# Point mutations in a nanobody designed against 7,8-dihydroneopterin aldolase

Target, 7,8-dihydroneopterin aldolase: MDGLDEIALTGLRVFGRHGVFDFEREQGQHFVIDVVLKLRTAEAARTDDVRDTVHYGEVADAIVAIVAGEPVNLIETLAERIAVAVLADRRLASVRVTVHKPSAPIEAEFSDVSVSIERASIERASIERAAIDFPRSTP

Starting nanobody (numbered sequentially, not by an antibody scheme): EVQLVESGGGLVQPGRSLTLSCAASGFYVIIYLMGWYRQAPGKQRELVAAIFGTYTKYADSVKGRFTISRDNAKNSIYLQMNSLRPEDTALYYCAARDVLYSNKVYWGQGTQVTVSS

Predicted starting complex, target first:
């Protein structure tokens, strides 16, 4: 009995150029992202204040920026980057990220290919370290 | 092309306020670790404030006086500087770090803040 609640953003469709083949990089395709955020929502419900909960509009904006941005080879990599970005919000206990690639270049007939991962607060520590380790001298 | 353009610096009296702005292009501020750094003459550049997601970090010398914020629609970050002191006099730089991919750091040109009677 965790006492944790969920906020889900489901079916976020974003165009990107991820994949190992040249035609994927050149033509692109749509990816579909689901995220499930684990957190406590009771305080936000009590105060009725958006500042006391996770702003899912900003989560969507971050996902769009990542998926529409620099291409990567594997959807596993994409899922990991989304998880790290989302976990920057300290109120989250964990996130489950699912990346769908329905147009994956597979010769068989299929409806979807996906990767799903779950990550917790350890990724926050590396973000905090990166902020501390900004160069102190002239570049 | 990545660009960071700072603005809002100037000469102000002690105790007054100033807002710095940094407009970014070539990347989205929401997915970068964004920060303000400052360098006084003869000193090393130091962190003033950083933001990534809802995470914020402030130098001890500015806590309670300075506030970093982000406006995703304008792809910009801001530094609200209240209760300014002569020791806040420095060249203030906007910086961005690609923590999700390359870990590369980009710097703006800097904007001068001078706090003097």
């Amino acid at each position: 009995m965790d006492g944790l609640d969920e906020i889900a953003l489901t079916g976020l469709r974003v165009f990107g150029r991820h994949g190992v083949f040249d035609f994927e990089r050149e033509q692109g395709q749509h990816f579909v992202i689901d995220v499930v955020l684990k957190l406590r929502t009771a305080e936000a419900a009590r105060t009725d204040d958006v500042r006391d909960t996770v702003h899912y509009g900003e989560v969507a904006d971050a996902i769009v920026a990542i998926v529409a941005g620099e291409p990567v080879n594997l959807i596993e990599t994409l899922a990991e980057r989304i998880a790290v970005a989302v976990l920057a919000d300290r109120r989250l206990a964990s996130v489950r990220v699912t990346v769908h690639k329905p147009s994956a270049p597979i010769e068989a007939e299929f409806s979807d290919v996906s990767v799903s991962i779950e990550r917790a607060s350890i990724e926050r520590a590396s973000i905090e370290r990166a902020a501390i380790d900004f160069p102190r001298s002239t570049p | 092309e990545v660009q960071l353009v700072e603005s809002g610096g100037g000469l102000v009296q002690p105790g007054r306020s100033l807002t710095l702005s940094c407009a970014a292009s070539g990347f989205y501020v929401i997915i970068y670790l964004m920060g303000w750094y400052r360098q006084a003459p003869g000193k090393q550049r130091e962190l003033v404030a950083a933001i990534f997601g809802t995470y914020t970090k402030y130098a001890d010398s500015v806590k309670g006086r300075f506030t970093i914020s982000r406006d995703n629609a304008k792809n910009s970050i801001y530094l609200q500087m209240n209760s300014l002191r002569p020791e806040d006099t420095a060249l203030y730089y906007c910086a961005a770090r690609d923590v999700l991919y390359s870990n590369k750091v980009y710097w703006g040109q800097g904007t001068q803040v001078t706090v003097s009677s």

All structures and binding outcomes described here come from computation rather than experiment.

## 1. Tryptophan in place of Tyr101

Tyr101, in the binder's CDR3, rests against target Glu70 and Arg81. In the prediction, tryptophan here appears to be neutral, and the starting design remains the parent. The indole keeps only the Arg81 contact, while binder Trp107 gains one with target Ser137. Either aromatic ring probably serves to cover the arginine side chain.

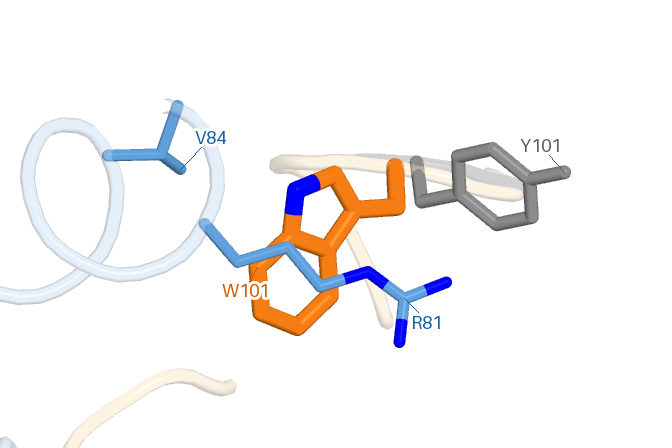
Tryptophan (orange) in place of Tyr101 (gray), with target Arg81 and Val84 (blue) and the parent laid onto the new pose. In every panel, a dashed line is a polar contact in that particular model; the text follows the consensus of the predictions, so the two can differ.

## 2. Lysine in place of Arg97

Arg97 of CDR3 hydrogen-bonds to the backbone of target Ala130 and Asp133 and lies against Ala130 and Phe134. Given lysine, predicted binding stays level, and the mutation is not kept. Lysine touches only Phe134, which suggests that the arginine's hydrogen bonds are dispensable.

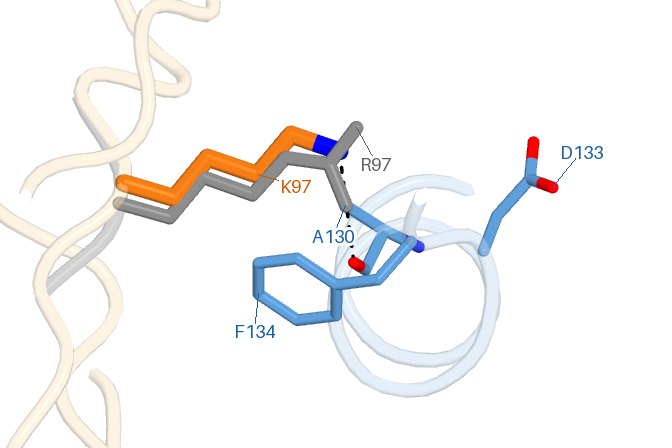
Lysine in place of Arg97, with target Ala130, Asp133 and Phe134.

## 3. Lysine in place of Ile31

Ile31 of CDR1 sits on a helical patch formed by target Ala62, Ala65 and Ile66. The expected effect of lysine on affinity is detrimental, so isoleucine stays. No reliable pose emerges for this candidate, plausibly because the nonpolar patch offers nothing to offset burying a charge.

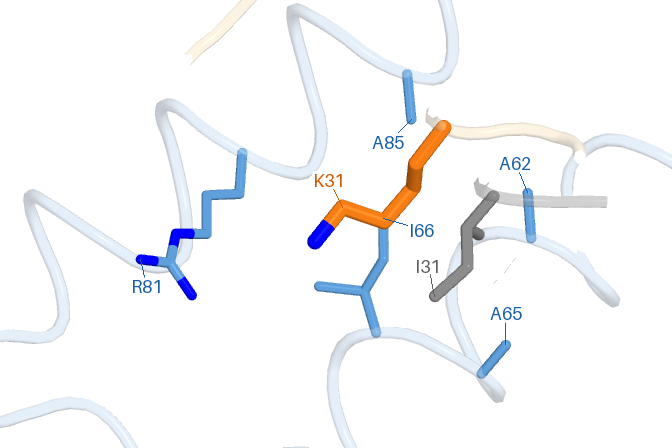
Lysine in place of Ile31, with target Ala62, Ala65, Ile66, Arg81 and Ala85.

## 4. Aspartate in place of Leu100

Leu100 of CDR3 nestles among target Ile66, Val84 and Ala85, and its backbone hydrogen-bonds to Arg81. Relative to the parent, aspartate makes the modelled interaction weaker and is set aside. The binder cannot be placed with confidence. A short, charged side chain is probably a poor match for this hydrophobic surface.

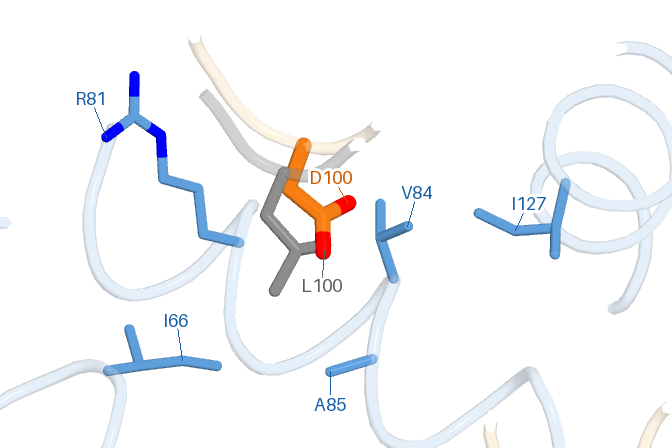
Aspartate in place of Leu100, laid onto the parent's pose, with target Ile66, Arg81, Val84 and Ala85.

## 5. Tyrosine in place of Leu100

Tyrosine replaces the same leucine, which contacts target Ile66, Val84 and Ala85. The computed interface is likely as good as the parent's, and leucine is retained. The pose shifts: binder Tyr100 and Val99 meet target Ile122, while CDR1 loses contacts with target Ala62 and Ala65. The tie may therefore reflect a different arrangement, without implying that tyrosine fits the leucine's site.

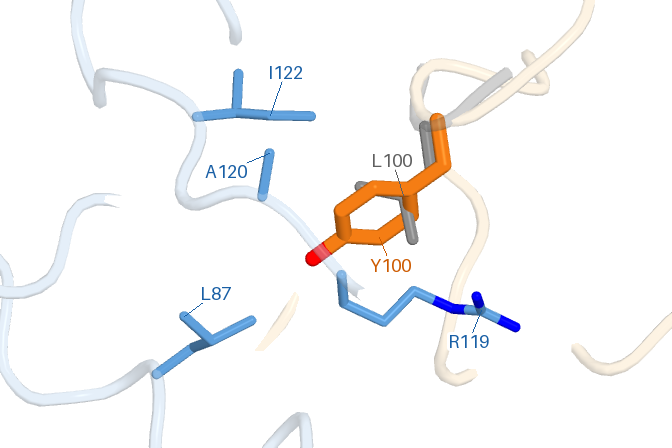
Tyrosine in place of Leu100, with target Leu87, Arg119, Ala120 and Ile122 and the parent laid onto the new pose.

## 6. Aspartate in place of Tyr55

Tyr55 of CDR2 leans on target Ile127 and Glu128. With aspartate, the complex is predicted to hold as before, and the parent is unchanged. Asp55 forms a salt bridge with target Arg90, which may compensate for the lost aromatic packing.

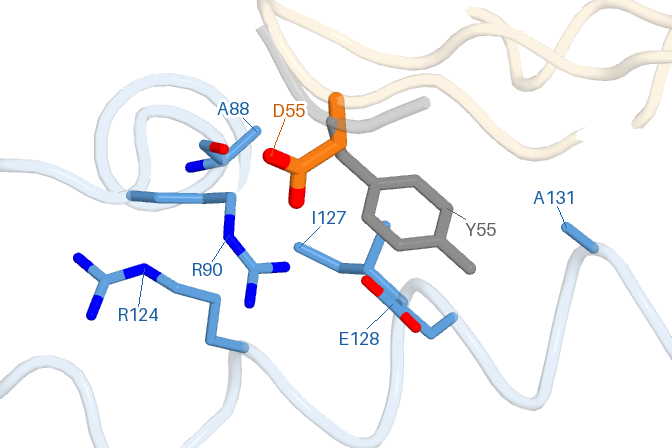
Aspartate in place of Tyr55, with target residues including Arg90, Ile127 and Glu128.

## 7. Isoleucine in place of Phe52

Phe52 of CDR2 covers target Ala85, Ala88 and Ile127. According to the calculation, isoleucine appears to compromise binding, and it is not adopted. No dependable pose is obtained. Although hydrophobic, isoleucine may lack the reach to span these three residues.

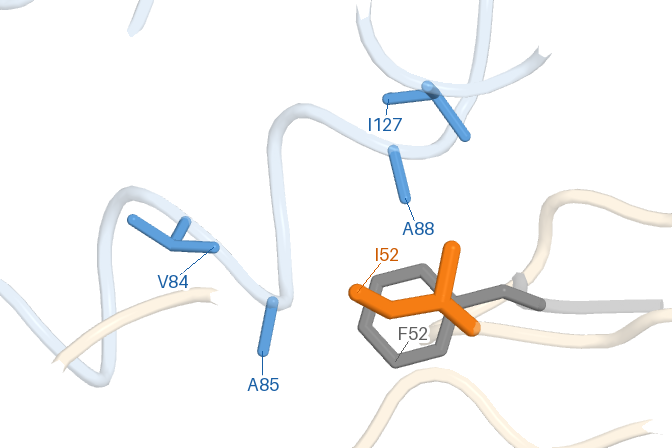
Isoleucine in place of Phe52, with target Val84, Ala85, Ala88 and Ile127.

## 8. Asparagine in place of Arg97

This mutation removes the arginine that engages target Ala130, Asp133 and Phe134. Modelled binding, given asparagine, stays level, and the parent stands. Asn97 only grazes Ala130, so neither a positive charge nor extensive contact seems necessary here.

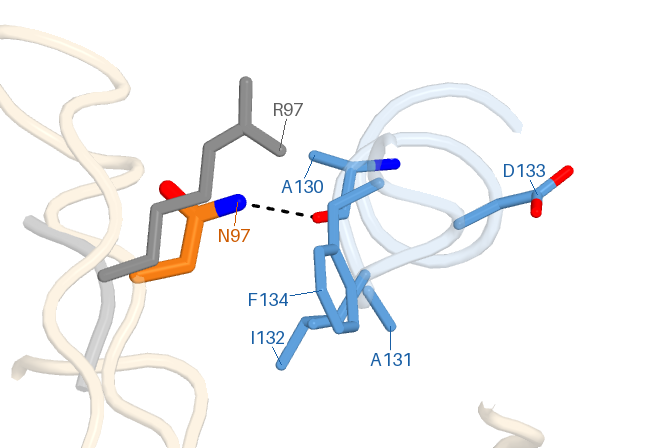
Asparagine in place of Arg97, with target Ala130 through Phe134.

## 9. Threonine in place of Arg97

Threonine now replaces the arginine beside target Ala130, Asp133 and Phe134. The predicted effect on affinity is detrimental, and arginine stays. The candidate's pose is uncertain. Since asparagine is tolerated, lost contacts alone do not explain the result; threonine's branching near the backbone may disturb the base of CDR3.

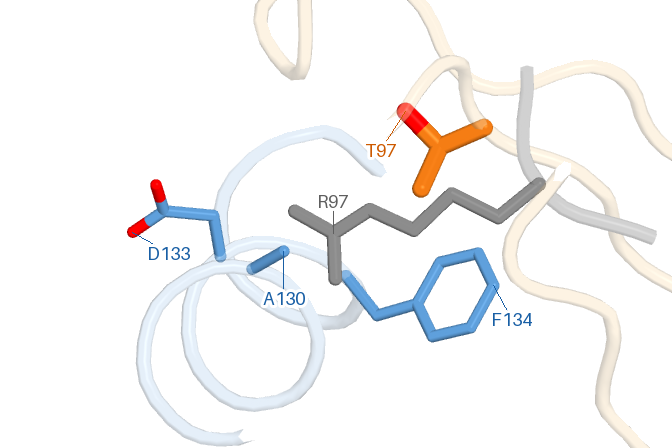
Threonine in place of Arg97, with target Ala130, Asp133 and Phe134.

## 10. Leucine in place of Phe52

Leucine replaces the ring that lies across target Ala85, Ala88 and Ile127. Compared with the parent, the computed interaction is weaker, and the mutation is dropped. The binder finds no convincing placement. Leucine lacks isoleucine's β-branch, so loss of the broad, flat ring is the likelier shared cause in this parent.

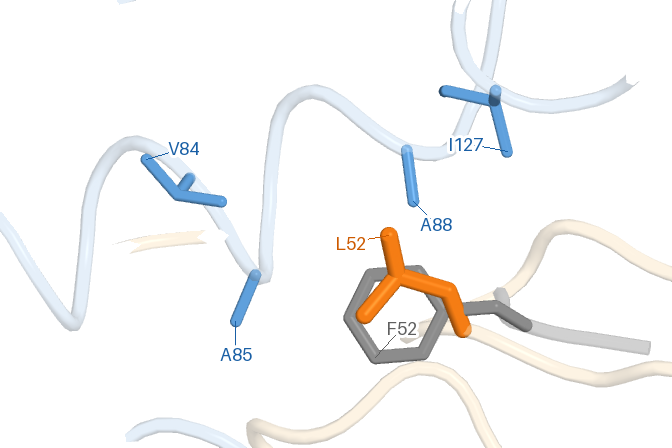
Leucine in place of Phe52, with target Val84, Ala85, Ala88 and Ile127.

## 11. Tyrosine in place of Arg97

Tyrosine puts a ring where arginine meets target Ala130, Asp133 and Phe134. The predicted interface is likely worse than that of the parent, which is retained. Without a trustworthy pose the reason is tentative, but a rigid ring may be harder to accommodate than arginine, lysine or asparagine.

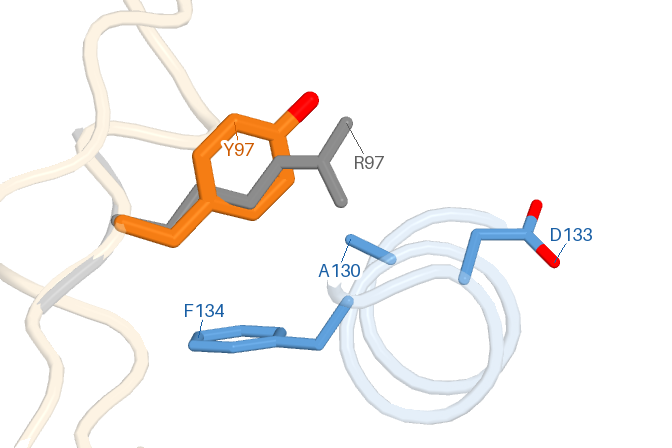
Tyrosine in place of Arg97, laid onto the parent's pose, with target Ala130, Asp133 and Phe134.

## 12. Valine in place of Phe52

Valine shortens the side chain that contacts target Ala85, Ala88 and Ile127. Owing to this mutation, the modelled complex weakens, and phenylalanine is kept. No well-defined pose results. As with isoleucine and leucine, an aliphatic group seems unable to stand in for the ring in this parent's arrangement.

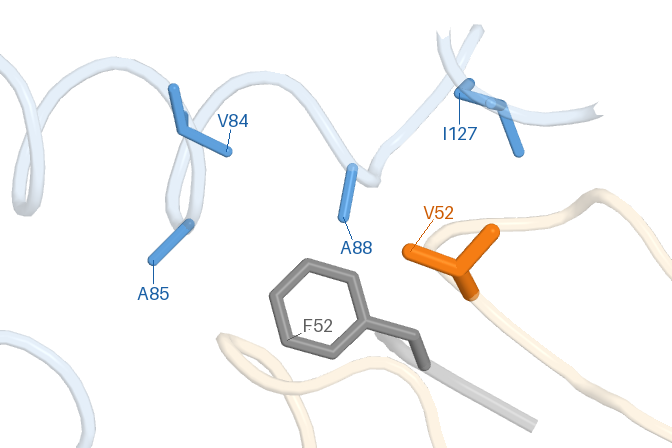
Valine in place of Phe52, with target Val84, Ala85, Ala88 and Ile127.

## 13. Arginine in place of Tyr28

Tyr28 of CDR1 touches target Ala65. In the prediction, arginine appears to boost binding, and this candidate becomes the parent. Arg28 still touches Ala65. Elsewhere, binder Leu100 gains packing against target Arg81, and binder Arg97 loses its hydrogen bond to target Asp133. A positive charge may suit the target helix bearing Glu58 and Asp61, but Arg28 forms no salt bridge, and the contacts do not clearly explain the gain.

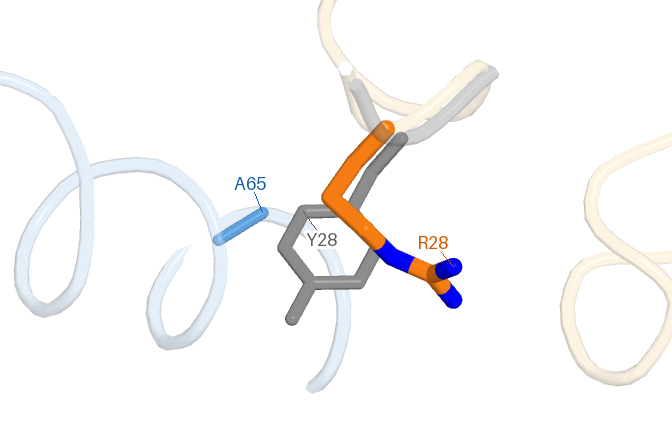
Arginine in place of Tyr28, with target Ala65.

## 14. Tyrosine in place of Ala96

Ala96, at the base of CDR3, makes only glancing contact with target Phe134. Given tyrosine, predicted binding drops, and the Arg28 parent stands. Tyr96 has no consistent target contact. Binder Thr54 and Asn72 gain hydrogen bonds to the target's Arg90 backbone and Glu58, respectively, while binder Phe52, Tyr55 and Val99 lose packing. The effect is probably indirect, with new polar contacts failing to repay the lost nonpolar ones.

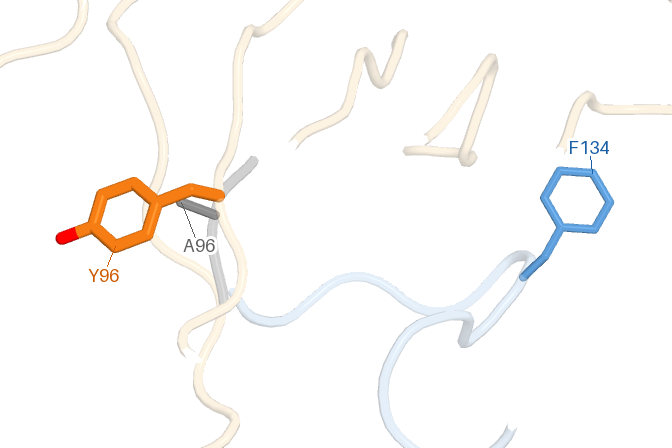
Tyrosine in place of Ala96, with target Phe134.

## 15. Phenylalanine in place of Ala96

Phenylalanine replaces the same alanine at the fringe of target Phe134. The expected effect on affinity is strongly beneficial, and the mutation joins Arg28 in the new parent. Phe96 itself only brushes target Ile132, but the pose shifts. Binder Phe52 gains target Val86 and Asp89, and binder Thr54 gains target Val50, while binder Ile31, Leu33 and Tyr37 each give up a contact. The ring probably acts by reseating the binder. Bulk alone cannot be the reason, since tyrosine differs only by a hydroxyl, which may be unwelcome in this arrangement.

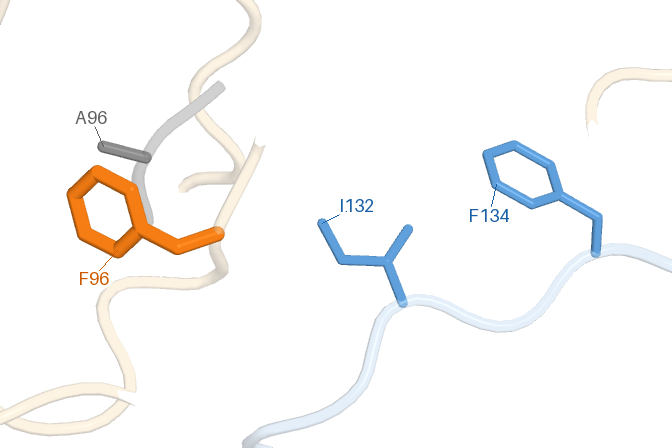
Phenylalanine in place of Ala96, with target Ile132 and Phe134.

## 16. Valine in place of Phe52, alongside Arg28 and Phe96

In the current parent, Phe52 contacts target Ala85, Val86, Ala88 and Asp89. Valine makes the predicted interaction neither stronger nor weaker and is not carried forward. Val52 keeps Ala88 and Asp89, and other contacts adjust, with binder Ile31 trading target Ala62 for Ala65. The contrast with candidate 12 suggests that the shifted pose depends less on the ring.

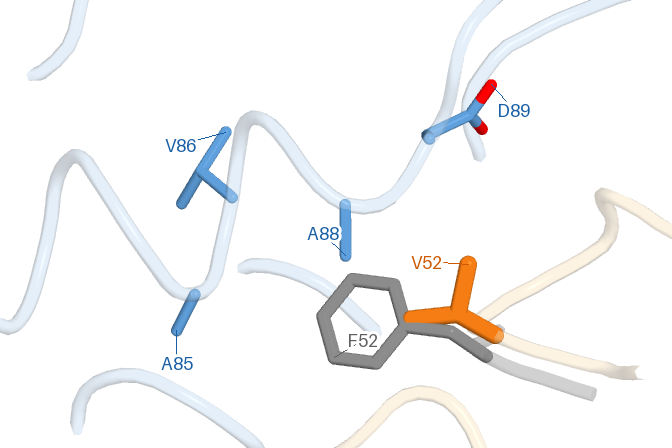
Valine in place of Phe52, with target Ala85, Val86, Ala88 and Asp89.

## Final design and target preferences

The best design carries arginine in place of Tyr28 and phenylalanine in place of Ala96. Its predicted binding is far better than that of the start, with moderate confidence in the modelled interface.

Final nanobody: EVQLVESGGGLVQPGRSLTLSCAASGFRVIIYLMGWYRQAPGKQRELVAAIFGTYTKYADSVKGRFTISRDNAKNSIYLQMNSLRPEDTALYYCAFRDVLYSNKVYWGQGTQVTVSS

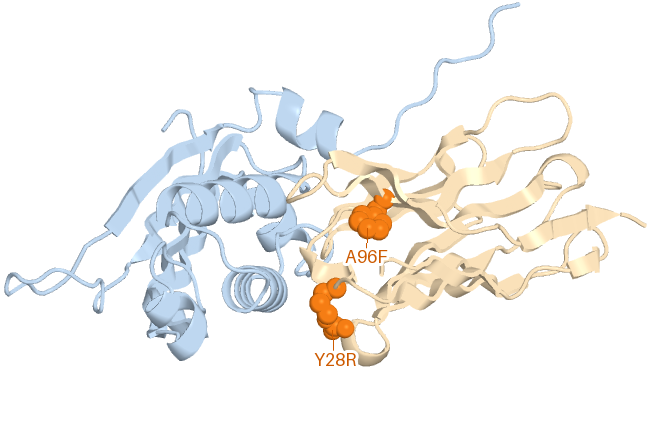
The final complex, with the target pale blue, the binder pale orange and the Arg28 and Phe96 side chains as orange spheres.

The predictions favor hydrophobic side chains against the target's helices: binder Ile31 on target Ala62 and Ile66, and binder Leu100 among target Ile66, Arg81, Val84 and Ala85. At binder position 52, facing target Ala85 and Ala88, phenylalanine suits both the starting and final poses, whereas valine is tolerated only in the latter.

Polar contacts border this core, with binder Arg70 pairing with target Glu58 and binder Thr54 hydrogen-bonding to target Arg91 and the Thr53 backbone. The binder's framework aromatics Tyr37 and Trp107 cover target Ile132 and Phe134. No candidate varies these four binder positions.

Outside the main contacts, the predictions favor arginine at binder position 28 and phenylalanine at 96. They disfavor lysine at 31, aspartate at 100, threonine or tyrosine at 97, and tyrosine at 96, as well as smaller aliphatic residues at 52 in the starting pose. Each preference belongs to the parent in which it is computed and may change when the pose does.